How does a binder hold on to a mostly helical surface where a few leucine and isoleucine side chains lie among many charged ones? Covering nonpolar groups is usually favorable, but burying a charge without a partner is costly. This is the problem for a nanobody (VHH) against the YdeI/OmpD-associated family protein from an unclassified Zunongwangia.

The target sequence, possibly one domain of that protein: MLKYVAEATANQKLGAIVKPEISKQLILPPELKDLFKKDEELKKDFAKLPDCKQREYGEYIIEAKKESTKQRRLEKIIPLIKKGVGLNDHYRKT

The starting nanobody: QVQLVESGGGLVQVGGSLRLSCVVSGSDFKYARIGWYRQAPGKRREMVADINRLDKTEYAGSVKGRFTISRDNAKKTSYLQMNNVKPEDTGVYYCRLTYLGDYWGQGTQVTVSS

Folding the sequences together gives this model.
């Protein structure tokens, strides 16, 4: 799934560019970047999620206006990411 | 079930040092925020020190420069190093874990004597 400039740049060098119509890019908030820097396994779990779920998590953190709300939301999503589910999934623990 | 067990309390002379420990079980400790609180008789429980999952620390003004909070994720343990203790540091010290809930230990008594 081509979402990043580096991959698009490689395709351009080959002269066979199909510029995907990617209207949305994943924006990873600093708080998630910092968490993933210290927890490689959690980063891998996040990367396995479909792009739409990754985007939902990123937006959920960005939407928080207060630092306390951001931290509470980060706390909530960690176990969901580890389970491989999205923010709005009603998946039961198995 | 999450369990927190404090230890290391006791009698310490003014100006002395004491290290408190909080051992946690039943939680994914490395993602938790850990706090130390204290309560003197007749007073509200107050925050003393806090450390988040990224090791960022905060301290009450009354203990800043004297107390140090730390965590060891491998041992699921938080430490509160208390240096240069004062009589006002006397009280019951509680460990608090915040991750998917809010959990408290039973407390450990610290008594500063002159």
């Amino acid at each position: 799934m081509l979402k990043y400039v580096a991959e698009a740049t490689a395709n351009q060098k080959l002269g066979a560019i199909v510029k995907p119509e990617i209207s949305k890019q994943l924006i990873l908030p600093p708080e998630l970047k910092d968490l993933f820097k210290k927890d490689e396994e959690l980063k891998k779990d996040f990367a396995k999620l479909p792009d739409c779920k990754q985007r939902e998590y990123g937006e959920y953190i960005i939407e928080a206006k207060k630092e306390s709300t951001k931290q509470r939301r980060l706390e909530k999503i960690i176990p969901l990411i580890k389970k491989g589910v999205g923010l709005n999934d009603h998946y039961r623990k198995t | 079930q999450v369990q927190l067990v404090e230890s290391g309390g006791g009698l310490v002379q003014v100006g002395g040092s004491l290290r408190l420990s909080c051992v946690v079980s039943g939680s994914d400790f490395k993602y938790a925020r850990i706090g130390w609180y204290r309560q003197a008789p007749g007073k509200r429980r107050e925050m003393v020190a806090d450390i988040n999952r990224l090791d960022k620390t905060e301290y009450a003004g009354s203990v800043k420069g004297r107390f140090t909070i730390s965590r060891d994720n491998a041992k699921k343990t938080s430490y509160l190093q208390m240096n240069n203790v004062k009589p006002e540091d006397t009280g019951v010290y509680y460990c608090r874990l915040t991750y998917l809930g809010d959990y408290w230990g039973q407390g450990t008594q610290v008594t500063v004597s002159s």

All structures here, and all verdicts on whether a mutation strengthens, weakens or maintains binding, are computed rather than measured. Numbering is sequential along each chain and follows no antibody scheme. Each trial mutates the binding loops (CDR1, CDR2, CDR3) of the parent, the best design so far, and is compared with it. The starting nanobody has no reliable placement on the target, so its contacts are unknown.

Trial 1. What happens when the binder's Arg53, in CDR2, is mutated to Gly?

Result: The variant scores below the parent and also lacks a reliable placement. Simply removing this long, positive side chain does not appear to help.

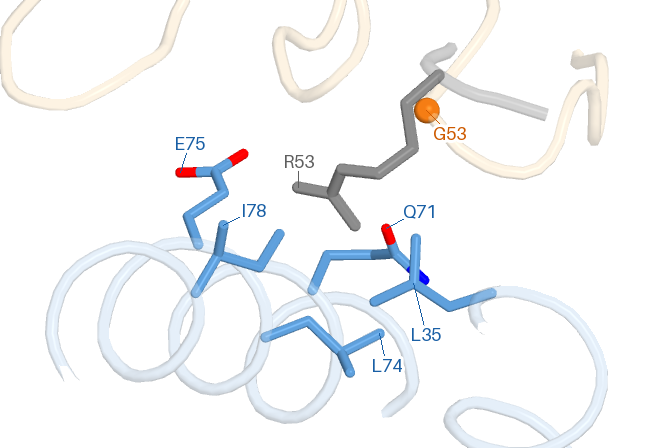
Arg53 to Gly, with the old side chain in gray, the new residue in orange and target residues, including Leu35, Leu74 and Ile78, in blue. Each close-up shows one of several predicted models, with close polar atoms joined by dashes; some don't hold up in repeat predictions, and the text doesn't count them.

Trial 2. How does Tyr31 to His, a smaller and more polar ring in CDR1, fare?

Result: It is predicted to bind worse. Neither design settles convincingly on the target, so no contact explains the difference.

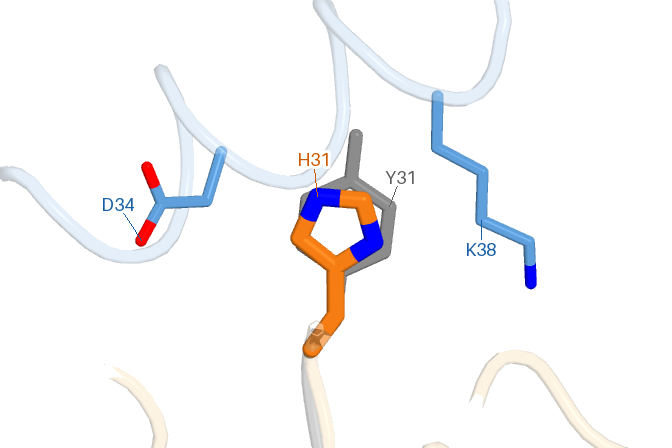
Tyr31 to His near target Asp34 and Lys38, with the parent laid onto the variant's pose.

Trial 3. What follows from Asp28 to Ser in CDR1, Lys56 to Thr in CDR2, and Thr98 to Ser and Tyr99 to Asp in CDR3?

Result: The set is computed to be unfavorable. The placement stays uncertain, and no single mutation can be blamed.

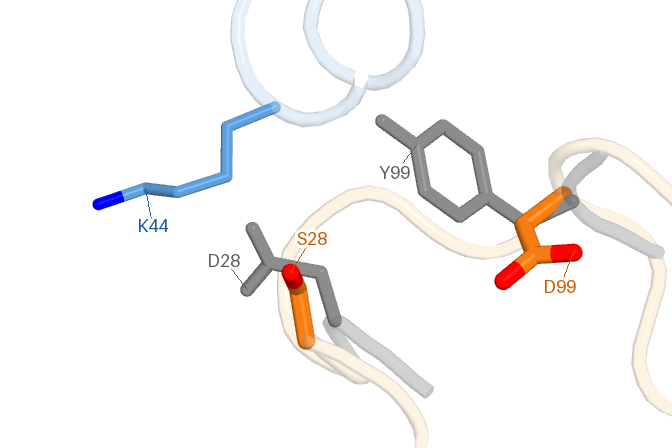
Tyr99 to Asp and Asp28 to Ser, with target Lys44 and the parent laid onto the variant's pose.

Trial 4. What if CDR1 takes Lys30 to Arg and Tyr31 to Ser, while CDR3 takes Thr98 to Leu and Tyr99 to Ala?

Result: This variant ranks worse. Two aromatic rings go at once, but without a dependable complex their part in the drop is unknown.

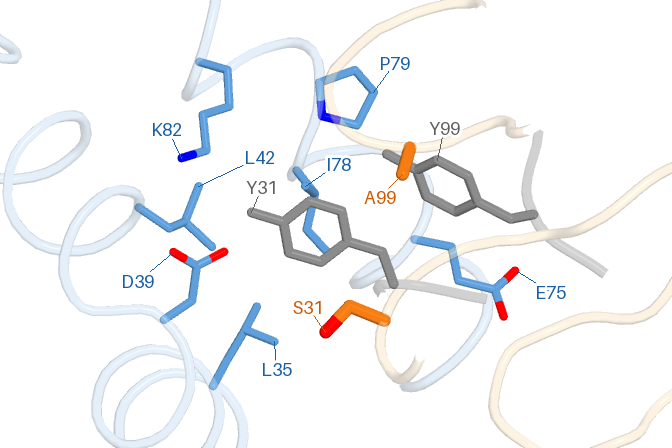
Tyr31 to Ser and Tyr99 to Ala, with target residues including Asp39, Glu75 and Ile78.

Trial 5. How do Arg53 to His, Leu54 to Phe and Asp55 to Leu in CDR2 combine with Thr98 to Asn in CDR3?

Result: Together they are predicted to be harmful. CDR2 becomes less charged and more hydrophobic, yet no clear binding mode emerges.

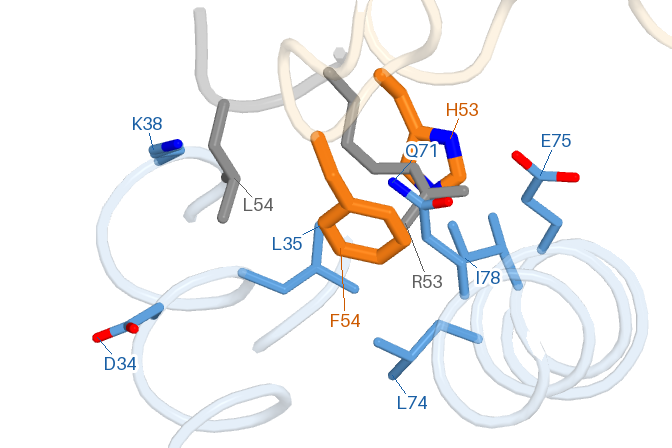
Arg53 to His and Leu54 to Phe, with target residues including Leu35, Lys38 and Leu74.

Trial 6. What is the effect of Thr98 to Tyr and Tyr99 to Val, which shift an aromatic ring one place along CDR3?

Result: The pair scores below the parent, with no trustworthy contacts to say why. The starting nanobody remains the parent.

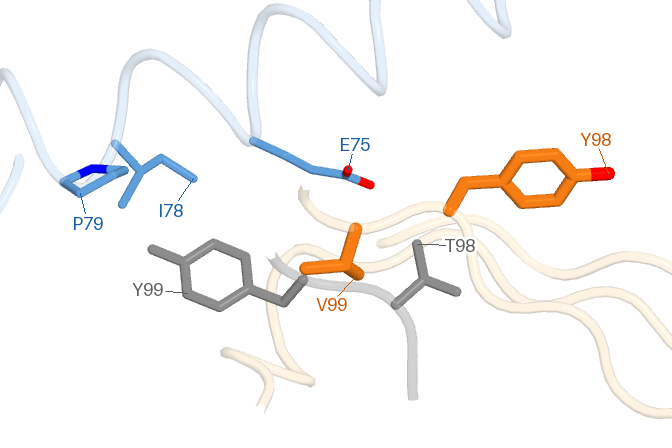
Tyr99 to Val and Thr98 to Tyr beside target Glu75, Ile78 and Pro79.

Trial 7. What happens when Arg53 in CDR2 is mutated to Ile?

Result: The variant is predicted to bind better and becomes the parent. It has a credible pose, in which Ile53 rests against target Leu74 and shares a backbone hydrogen bond with target Lys38. Since Gly did not help here, the gain probably depends on supplying a nonpolar side chain, beyond just removing the charge.

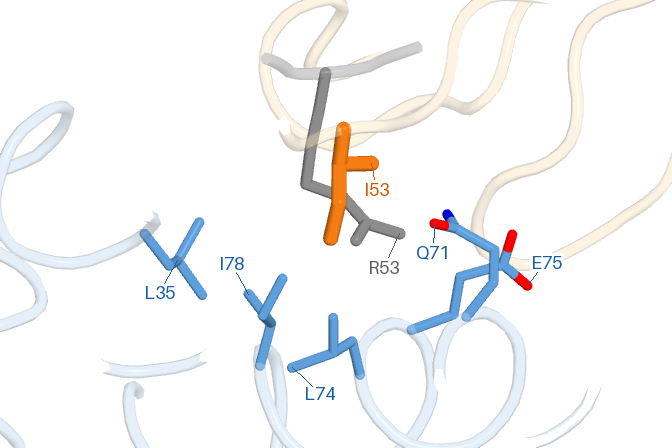
Arg53 to Ile among target Leu35, Gln71, Leu74, Glu75 and Ile78.

Trial 8. What comes of Tyr31 to His and Arg33 to Thr in CDR1, with Tyr99 to Leu and Gly101 to Asp in CDR3? Tyr31 hydrogen-bonds to target Asp39 and lies against it, Ile78 and Lys82. Arg33 grazes target Gln71 and Glu75, Tyr99 grazes target Glu75, Ile78 and Pro79, and Gly101 has no lasting contact.

Result: The variant ranks far worse and loses its defined pose. Removing a positive charge and adding a negative one may suit the area around target Glu75 poorly, though the mutations are not separated.

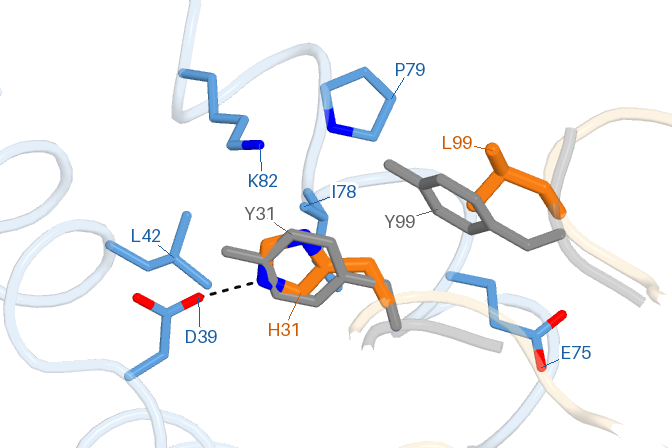
Tyr31 to His and Tyr99 to Leu, with target residues including Asp39, Glu75 and Ile78.

Trial 9. What comes of Tyr31 to His with Tyr99 to Phe? As before, Tyr31 meets target Asp39, Ile78 and Lys82, while Tyr99 brushes target Glu75, Ile78 and Pro79.

Result: This pair scores far above the parent and is carried forward. His31 keeps the hydrogen bond to target Asp39 and the contact with Ile78, and Phe99 settles against target Glu75. Ile53 adds a backbone hydrogen bond with target Gln71 and packing against Glu75, although the binder's Arg71 comes near the like charge of target Lys38. The loops may simply seat more closely. His31 alone was unfavorable in the starting nanobody, so the gain may come from Phe99 or depend on the combination.

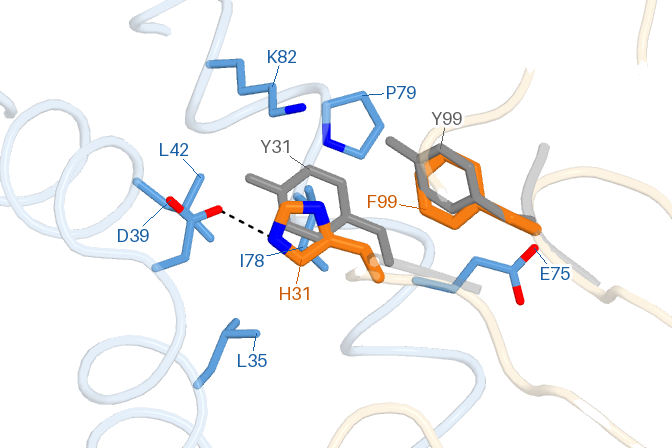
Tyr31 to His and Tyr99 to Phe, with target residues including Asp39, Glu75 and Ile78.

Trial 10. How does Arg33 to Leu fare in CDR1? Arg33 now lies against target Gln71 and forms a salt bridge with target Glu75.

Result: It is computed to be strongly unfavorable. Leu33 still touches target Gln71 but cannot pair with Glu75. CDR2 contacts also shift: Ile53 loses its backbone bond with target Lys38, for instance, while Lys56 gains a salt bridge to target Glu67. The lost charge pair at position 33 is a likely cause of the drop.

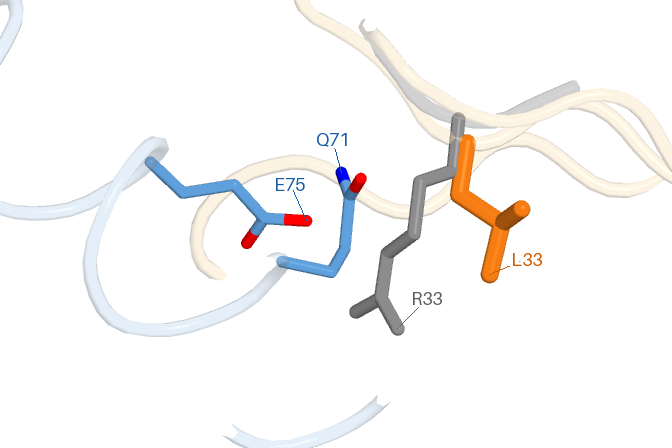
Arg33 to Leu beside target Gln71 and Glu75.

Trial 11. What if CDR2 takes Asn52 to Val and Leu54 to Val, and CDR3 takes Leu100 to Val and Gly101 to Val? Asn52 touches target Gln71, and Leu54 nestles among target Glu31, Asp34, Leu35 and Leu74. Leu100 has packing and a backbone hydrogen bond with target Glu75, which Gly101 skims.

Result: Predicted binding is far worse, and the placement becomes unreliable. Valine is shorter than leucine and branches next to the backbone, so lost reach or altered loop shape could be responsible.

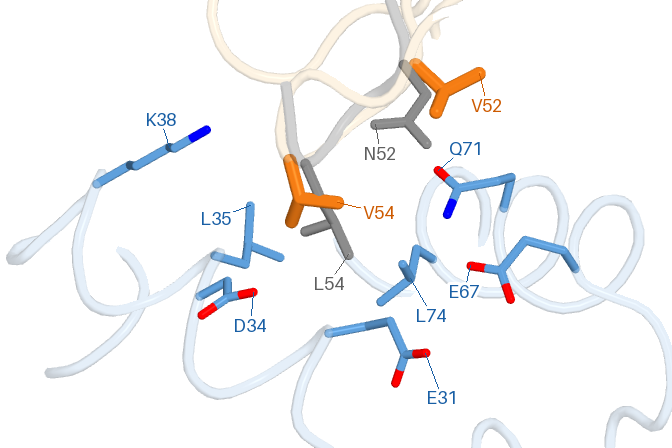
Leu54 to Val and Asn52 to Val, with target residues including Leu35, Gln71 and Leu74.

Trial 12. What does Leu100 to Trp do alone, at the CDR3 position that leans on target Glu75 and shares a backbone hydrogen bond with it?

Result: The mutation is predicted to be very harmful, and no convincing complex remains. The large indole ring may not fit where leucine does.

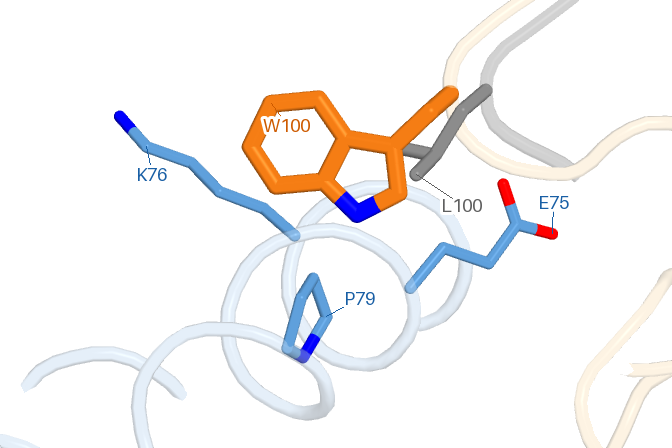
Leu100 to Trp beside target Glu75, Lys76 and Pro79.

Trial 13. What follows from Lys30 to Met in CDR1, Ile53 to Met and Thr57 to Ile in CDR2, and Thr98 to His in CDR3? Lys30 has a salt bridge to target Asp39 and a backbone hydrogen bond with Lys38. Ile53 has backbone bonds with target Lys38 and Gln71 and touches Gln71, Leu74 and Glu75. Thr57 makes no consistent contact, and Thr98 grazes target Glu75.

Result: The variant ranks better and becomes the parent. Met30 trades the polar bonds for packing against target Lys38 and Asp39. Met53 loses the bond with target Lys38 but keeps the other contacts and reaches Ile78. His98 hydrogen-bonds to target Glu75, while Ile57 stays unengaged. Elsewhere, His31 gains a backbone bond with target Gln71, Lys56 pairs with target Glu67, Asn52 loosens from target Gln71, and binder Arg71 no longer crowds target Lys38. Broader packing and new polar bonds plausibly outweigh the losses, but no one mutation can take the credit.

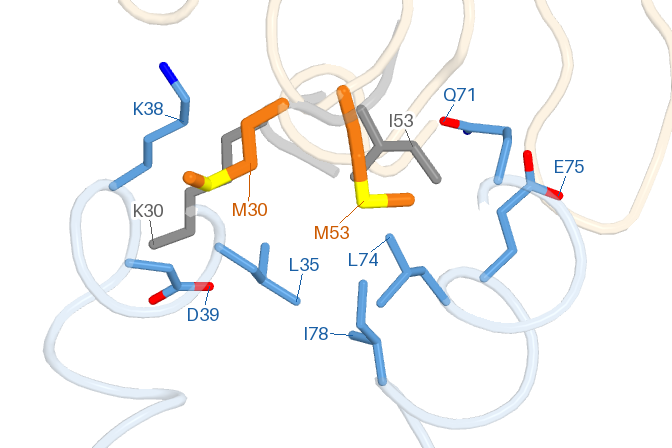
Ile53 to Met and Lys30 to Met, with target residues including Lys38, Asp39, Leu74 and Ile78.

Trial 14. How do His98 to Arg and Leu100 to Tyr fare in CDR3? Both old residues hydrogen-bond with target Glu75, Leu100 through a backbone bond accompanied by packing.

Result: The pair scores far below the parent and cannot be placed with confidence. As with Trp, a ring at position 100 may fit poorly, though Arg98 could also contribute.

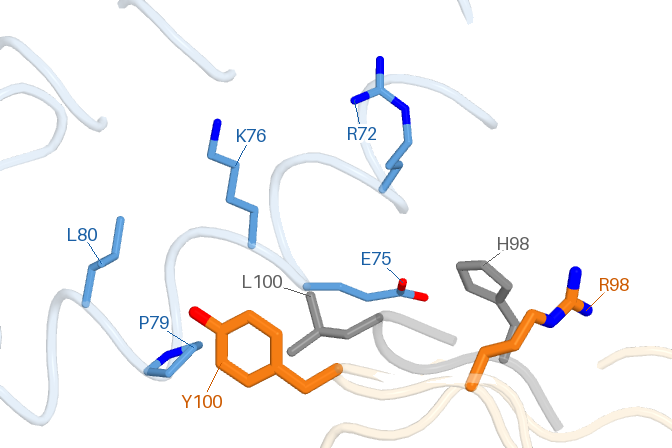
Leu100 to Tyr and His98 to Arg, with target residues including Arg72, Glu75 and Lys76.

Trial 15. What about Ala32 to Ile in CDR1, Asn52 to Asp and Asp55 to Tyr in CDR2, and Leu100 to Ile in CDR3? Ala32 brushes target Gln71, and Asn52 brushes target Glu67 and Gln71. Asp55 forms a salt bridge with target Lys38, and Leu100 holds target Glu75.

Result: The combination is computed to be highly unfavorable, leaving no dependable pose. The removed salt bridge, a new negative charge near target Glu67 and the two branched side chains are all possible causes.

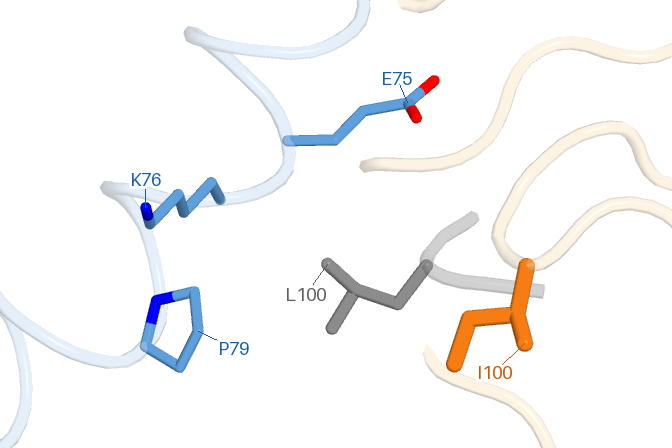
Leu100 to Ile beside target Glu75, Lys76 and Pro79.

Trial 16. What is the effect of Arg33 to His in CDR1, Leu54 to Gly and Lys56 to Trp in CDR2, and Phe99 to Tyr in CDR3? In this parent Arg33 rests on target Gln71, without its earlier salt bridge. Leu54 covers target Glu31, Asp34, Leu35 and Leu74, Lys56 pairs with target Glu67, and Phe99 lies against target Glu75.

Result: The variant ranks far worse, and its position on the target is uncertain. Giving up both the leucine packing and a charge pair is probably costly, but each mutation's share is unknown.

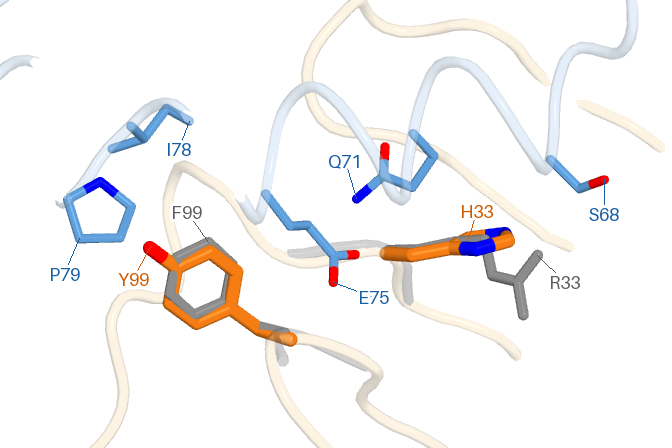
Arg33 to His and Phe99 to Tyr near target Gln71, Glu75 and Ile78, with the variant laid onto the parent's pose.

Trial 17. What does Ala32 to Ile do alone, at a CDR1 position in light contact with target Gln71?

Result: It is predicted to bind far worse. Ile32 makes no stable contact, and His31 loses its backbone bond with target Gln71, although Asn52 gains packing there. The added bulk may reshape CDR1, which suggests that a residue can matter while hardly touching the target.

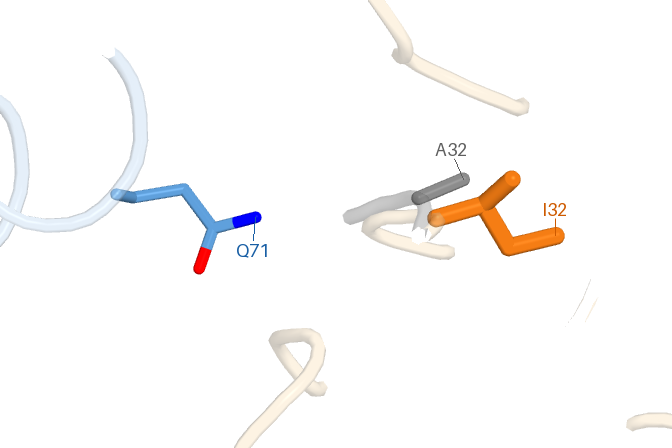
Ala32 to Ile beside target Gln71.

Trial 18. How does Ala32 to Ser in CDR1 combine with Phe99 to Lys in CDR3? Ala32 skims target Gln71, and Phe99 lies against target Glu75.

Result: The pair is predicted to be very harmful. Ser32 keeps the light contact, but Lys99 finds no steady partner, and both His98 and Leu100 lose their hold on target Glu75. The phenyl ring may help position CDR3 in a way that a flexible positive side chain cannot, though Ser32 may share the blame.

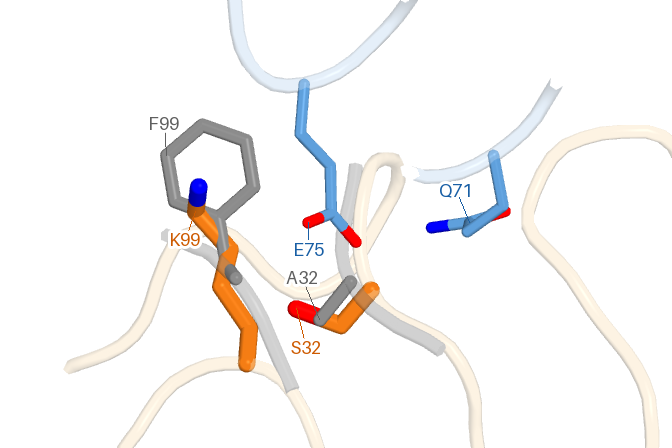
Phe99 to Lys and Ala32 to Ser beside target Gln71 and Glu75.

The best design overall comes from trial 13 and ranks far better than the start, with a predicted interface of moderate confidence. It carries Lys30 to Met, Tyr31 to His, Arg53 to Met (by way of Ile), Thr57 to Ile, Thr98 to His and Tyr99 to Phe.

Its sequence: QVQLVESGGGLVQVGGSLRLSCVVSGSDFMHARIGWYRQAPGKRREMVADINMLDKIEYAGSVKGRFTISRDNAKKTSYLQMNNVKPEDTGVYYCRLHFLGDYWGQGTQVTVSS

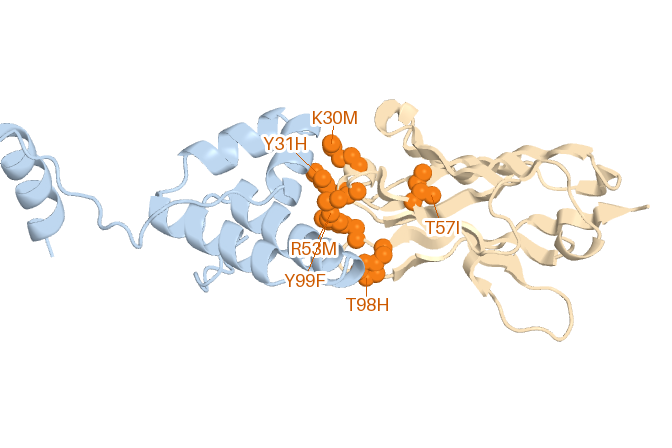
The whole complex, with the target in pale blue, the binder in pale orange and side chains that differ from the start as orange spheres.

What, then, does this target want from a binder? The predictions favor nonpolar CDR2 side chains, Met53 and Leu54, over target Leu35, Leu74 and Ile78. In CDR3 they favor a group around target Glu75: His98 for a hydrogen bond, Phe99 for packing, and Leu100 for packing and a backbone bond. In CDR1, Met30 and His31 meet target Asp39, a small Ala32 appears to preserve the loop's shape, and Arg is preferred to Leu at position 33. Binder Asp28, Asp55 and Lys56 add modelled salt bridges to target Lys82, Lys38 and Glu67, respectively, though none is tested alone.

The clearest things to avoid, each isolated by a single mutation, are Ile at 32, Leu at 33, Gly at 53 and Trp at 100. On the weaker evidence of combined mutations, the predictions also disfavor shortening Leu54, putting a charge at 99, and replacing Leu100 with Val, Ile or Tyr.